Side-chain swaps in a minibinder for an anti-sigma factor antagonist

The starting design is a 72-residue minibinder against an anti-sigma factor antagonist from Bacteroidota, whose sequence here may represent just one domain. All structures and binding outcomes below are computed, not measured.

Target: MHLQINEVAGNKVVAIEGRLDTTTYADLEKTLTNLFDEGCHNMILDCSAMDYVSSSGLRVFLMILKKIKSVGGSLVLCGLQPAIYNVFEISGFLSIFSIRDSLDQALNK

Starting design: SEFKRMINALRTMAKSFKKKSRKRAEAAVKELEENEGASKKEQKAIIQKYADPNDPQMRFFVSMAGAMVDIQ

Predicted starting complex, target first:
């Protein structure tokens, strides 16, 4: 798994590449927690290159959502690949997360 | 409401399960729904009542439901 971090228009954009599973979730959790602790409370997770997510990965998304909500920030996921979008759909996560089709839409440009 | 969003998410999840796990998860959702005013501690206790460590779908349900209670 590889993470790319950029800032665009006051949003921290974290691009997730590869598999988010039991062997990689801790790296993402640490990265997002560090960004949050540095004051980044408006995050976009670009999932367009993420091709797998486990329950451990889903828990990281829920945990960062909790942190961001506690300070009135914003979390948007974008670019979910179809198989992963289906996981979110059947797990009921579409009503929990703010999800956009693309990074451009997440940036509201 | 946040509670109703959680209930709807959990009901959607339960409907995706195989028949035995679905019935158990739906029972958990029903008890949560009947206890809308319950504290987070009480909601987690309700969820744990339906835990089944030998059922992968119920392990998933309990893990996600506990996390969803936390983010209300």

The binder rests on the target through helices 1 and 4. On helix 1, E2 forms a salt bridge with target K69, while A9, T12 and M13 cover target S91, G92 and I96. On helix 4, F60, M64, A67, M68 and I71 lie against a surface that includes target L58, L62 and F93, and S63 hydrogen-bonds to target R59. Each variant is made from and compared with the template, meaning the best design so far.

1. Problem: What does K18S, in a binder loop, do? Solution: Predicted binding is about the same. Neither lysine nor serine makes steady contact with the target, which probably explains the indifference. The template keeps K18.

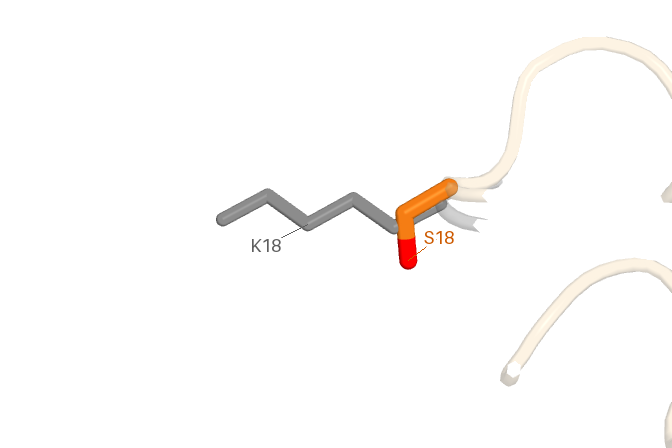
K18S, with no target residue near enough to draw; close-ups show the old side chain in gray, the new in orange and target residues in blue. These views use one predicted model apiece and draw its polar contacts as dashes; some don't hold up in repeat predictions, and the text doesn't count them.

2. Problem: How does S63L+M68F+D70H+I71E, all on helix 4, fare? Solution: Predicted binding is far weaker, and the variant cannot be placed reliably. It gives up the serine that bonds to target R59 and puts a charge where I71 meets target L62 and K66. Either might hurt, but the four swaps cannot be separated. None is kept.

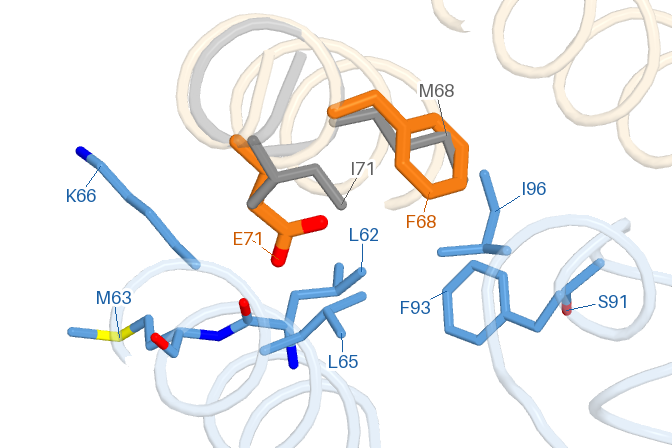
I71E and M68F near target L62, K66 and F93, with the variant laid onto the earlier design's pose.

3. Problem: What follows from E2D+A9G+S16N+M68A, spanning helices 1 and 4? Solution: The variant is predicted to bind far more weakly, and its position is uncertain. Three swaps shorten side chains that touch target K69, G92, I96 and F93, and glycine tends to loosen helices. The loss may be cumulative, with no single cause established. The template stands.

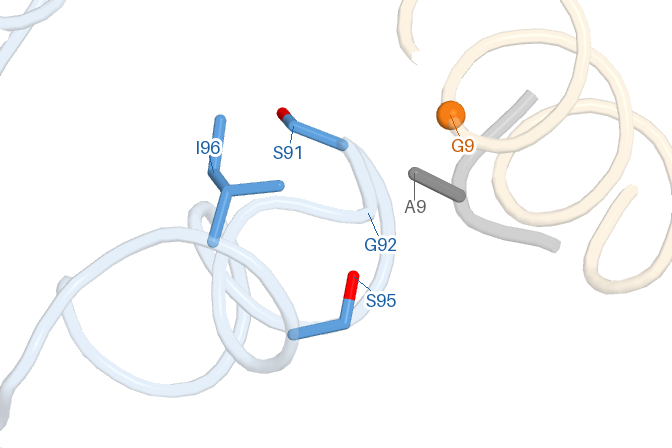
A9G beside target G92 and I96.

4. Problem: What happens with E2W, at the start of helix 1? Solution: Predicted binding is far stronger. The salt bridge to target K69 gives way to packing against target L65, K69 and I96. Lysine has a long hydrocarbon stem, and covering it along with two nonpolar neighbours is probably worth more than an exposed charge pair. This variant becomes the template.

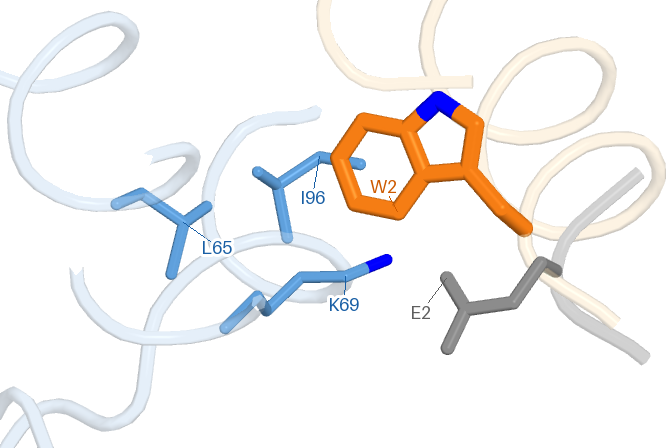
E2W among target L65, K69 and I96.

5. Problem: How does A67F, on helix 4, compare? Solution: It makes predicted binding far weaker. Alanine touches target L62, and phenylalanine reaches target R59 as well, so the contacts alone do not explain the loss. A broad, rigid ring may fit poorly here. A67 stays.

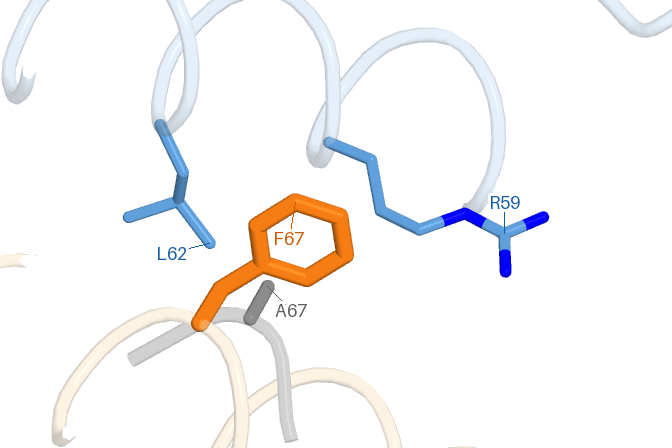
A67F next to target R59 and L62.

6. Problem: What is the effect of M64R, also on helix 4? Solution: Predicted binding is much weaker, with no trustworthy placement on the target. In the template, methionine nestles among target S55, L58, R59 and F93. Arginine would bring a charge into this largely nonpolar patch, close to another arginine, and both features are likely unfavorable. The swap is dropped.

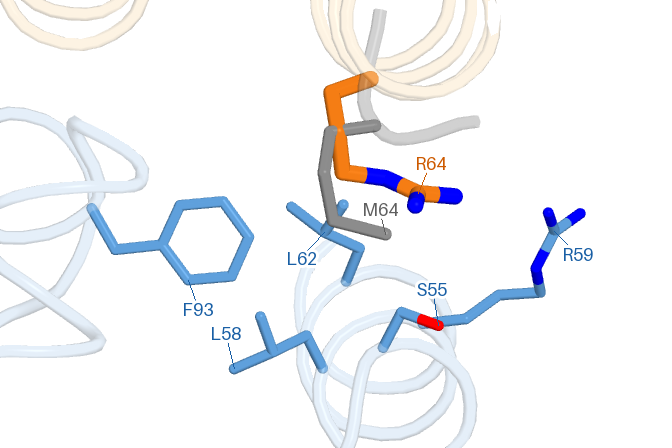
M64R facing target S55, L58, R59 and F93.

7. Problem: What about the opposite charge, M64E? Solution: Here too, predicted binding is far weaker. Glutamate only grazes target L58, R59, L62 and F93. Since both charges fare badly, the likely cost is the loss of nonpolar packing, for which a nearby arginine does not compensate. M64 remains.

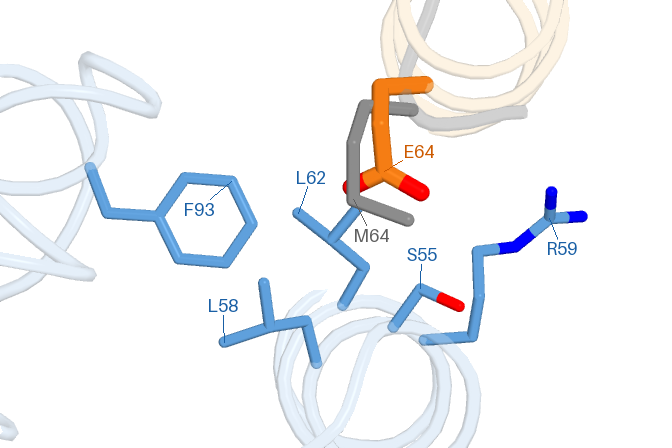
M64E facing target L58, R59, L62 and F93.

8. Problem: What does S16V, on helix 1, change? Solution: Predicted binding is weaker. In the current template, serine both touches target I90 and hydrogen-bonds to its backbone. Valine keeps the touch but has no hydroxyl, so the missing bond is the probable cause. S16 is retained.

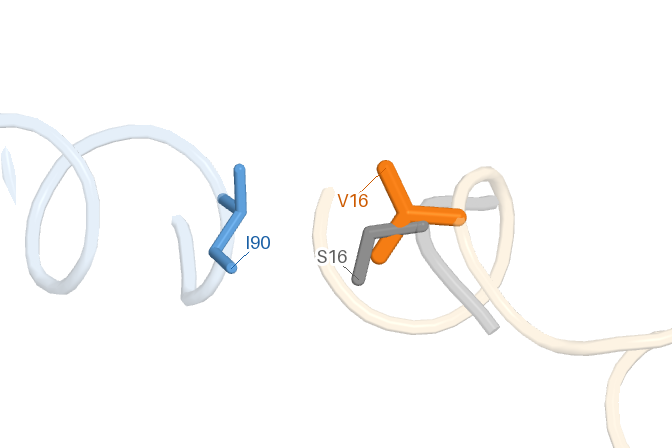
S16V beside target I90.

9. Problem: How does A9Q, on helix 1, turn out? Solution: Far weaker binding is predicted, and the arrangement of the complex is in doubt. Alanine sits against target I96 and the loop residue G92. Glycine lets a helix approach closely, probably leaving too little room for a long polar side chain. A9 stays.

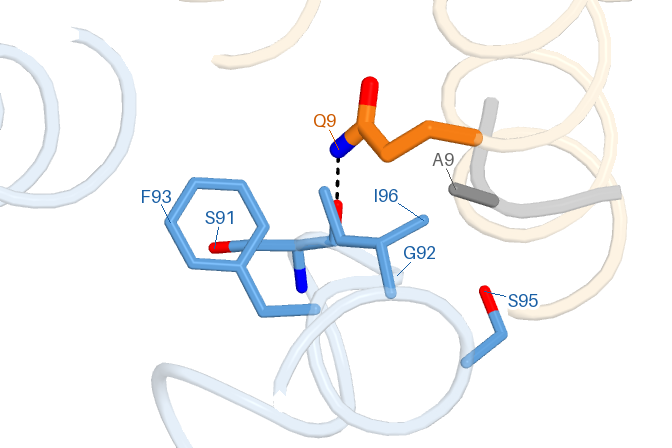
A9Q near target G92, S95 and I96.

10. Problem: What comes of A67K, on helix 4? Solution: Predicted binding is essentially unchanged. Lysine lies against target R59 and L62, and binder I71 picks up target L65. Unlike a phenylalanine ring, the flexible chain may be able to bend aside and leave its charge in water. The template is unaltered.

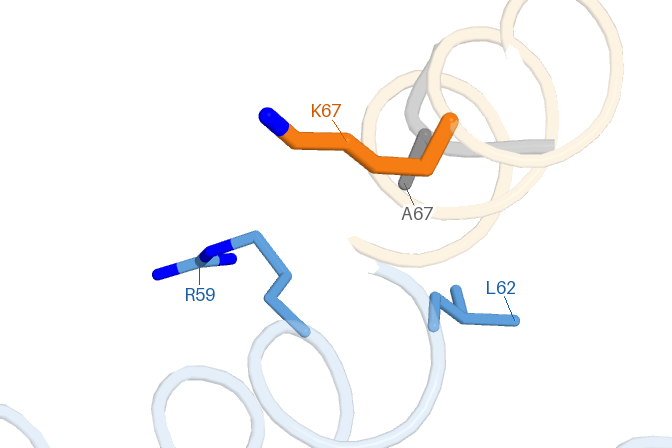
A67K next to target R59 and L62.

11. Problem: How does M6I+M13F+F60S+M68L, across helices 1 and 4, perform? Solution: Its predicted binding is far weaker. On helix 1, I6 still only brushes target I96, and F13 still meets target S91. On helix 4, L68 touches target I96 instead of F93, while S60 loses phenylalanine's hold on target S55, L58 and S91. Binder M64 and A67 also shed contacts, though R5 gains a backbone bond to target S95. F60S is a plausible but unproven culprit. All four swaps are discarded.

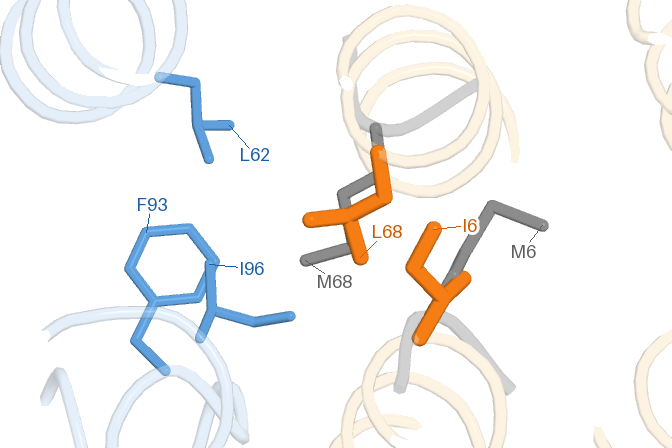
M68L and M6I near target L62, F93 and I96.

12. Problem: What does M68I, on helix 4, do alone? Solution: Predicted binding is stronger. The side chain trades target F93 for L62. Binder R5 gains a backbone hydrogen bond to target S95, binder D70 meets target K66, and binder I71 reaches target L65 as W2 leaves it. The compact, branched isoleucine may let both helices settle more snugly. The template now carries E2W+M68I.

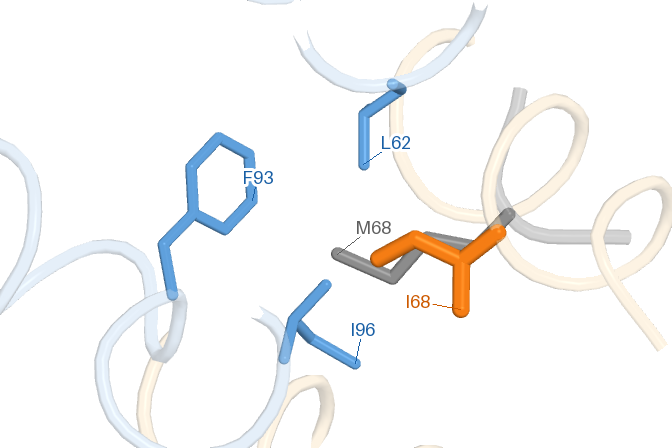
M68I among target L62, F93 and I96.

13. Problem: What results from N8T, on helix 1? Solution: There is no real change in predicted binding. Threonine rests against target S95, which asparagine only skims, but this peripheral contact apparently adds little. N8 stays.

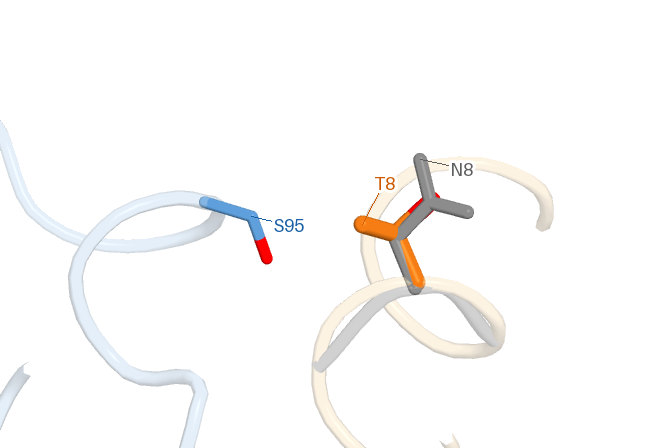
N8T beside target S95.

14. Problem: How does A67L, on helix 4, compare? Solution: Predicted binding holds about level. Leucine adds target R59 to the L62 contact, and binder M64 gains target L58. However, binder F60 leaves target S91, and binder S63 loses a backbone bond to target R59. Gains and losses may cancel, and the swap is not adopted.

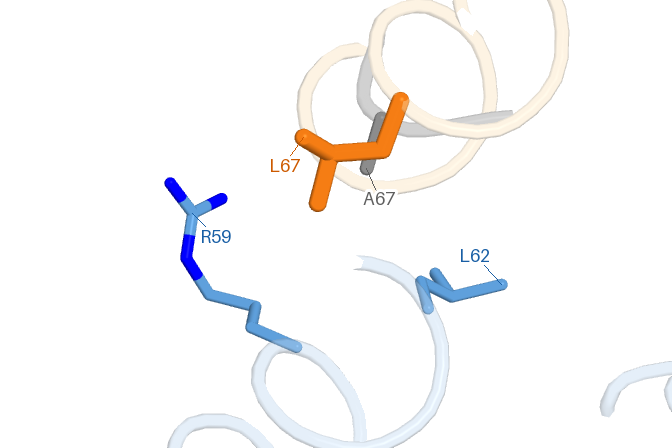
A67L next to target R59 and L62.

15. Problem: What does N8D, on helix 1, do? Solution: It leaves predicted binding much as it is. Aspartate, like asparagine, hardly reaches target S95. Target I96 gains binder R5 and I68 as partners but loses binder A9. Position 8 seems too marginal for the charge to matter, and the template keeps N8.

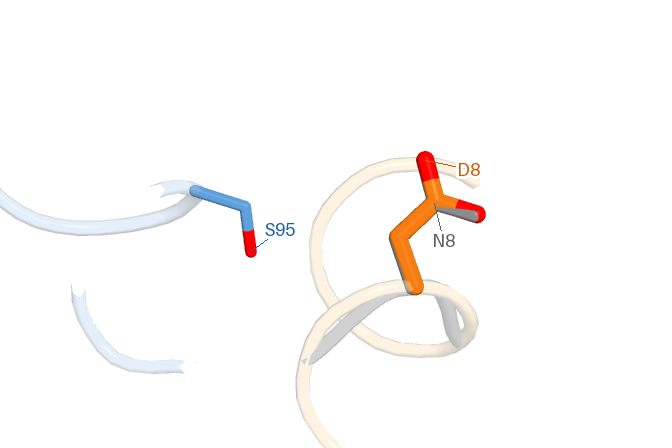
N8D beside target S95.

16. Problem: What is the effect of W2F+K40N+S63E+A67P, on helices 1, 3 and 4? Solution: Predicted binding is stronger. F2 preserves the aromatic packing on target K69 and I96, while position 40 remains without a steady contact. E63 replaces serine's hydrogen bonds to target R59 with a salt bridge and packing, and also bonds to target S55. P67 touches target R59 and L62. Binder M64 gains target S55 and L58, while binder R5 loses its hydrogen bonds to target S95 and I96 but packs against S95. The new charge pair may help, but no swap is tested alone. All four are carried forward.

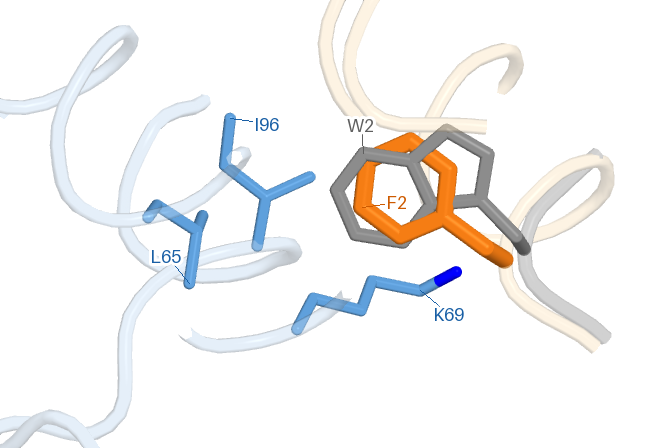
W2F near target L65, K69 and I96.

The best design overall is therefore E2F+K40N+S63E+A67P+M68I relative to the start. Its predicted binding is far stronger than the starting design's, and its interface is modelled with confidence.

Final design: SFFKRMINALRTMAKSFKKKSRKRAEAAVKELEENEGASNKEQKAIIQKYADPNDPQMRFFVEMAGPIVDIQ

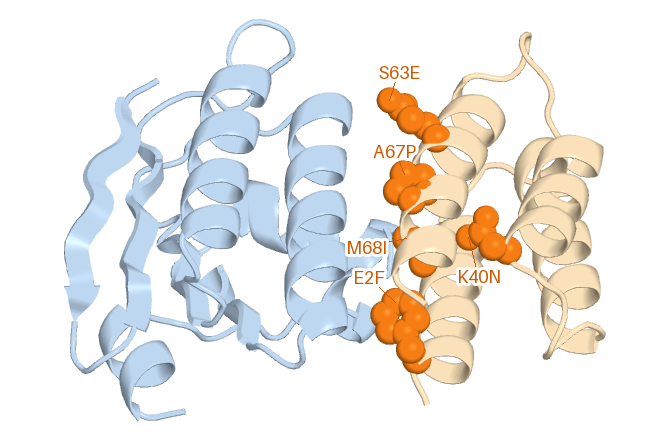
The final complex, with the target in pale blue, the binder in pale orange and side chains that differ from the start as orange spheres.

For this target, the predictions favor nonpolar packing from helix 4: methionine at binder position 64 against target L58 and F93, and isoleucine at 68 against target L62 and I96. F60 and I71 flank these, though neither is changed in isolation. On helix 1, they favor an aromatic residue at 2 over target K69 and I96, a small one at 9 opposite target G92, and serine at 16 to bond with the backbone of target I90. Glutamate at 63 and proline at 67 sit beside target R59, but are supported only as part of a group.

Binder positions 8 and 18 tolerate the swaps tried, and 67 accepts lysine or leucine without gain. The predictions argue against either charge at 64, a long side chain such as glutamine at 9, losing the hydroxyl at 16, and phenylalanine at 67.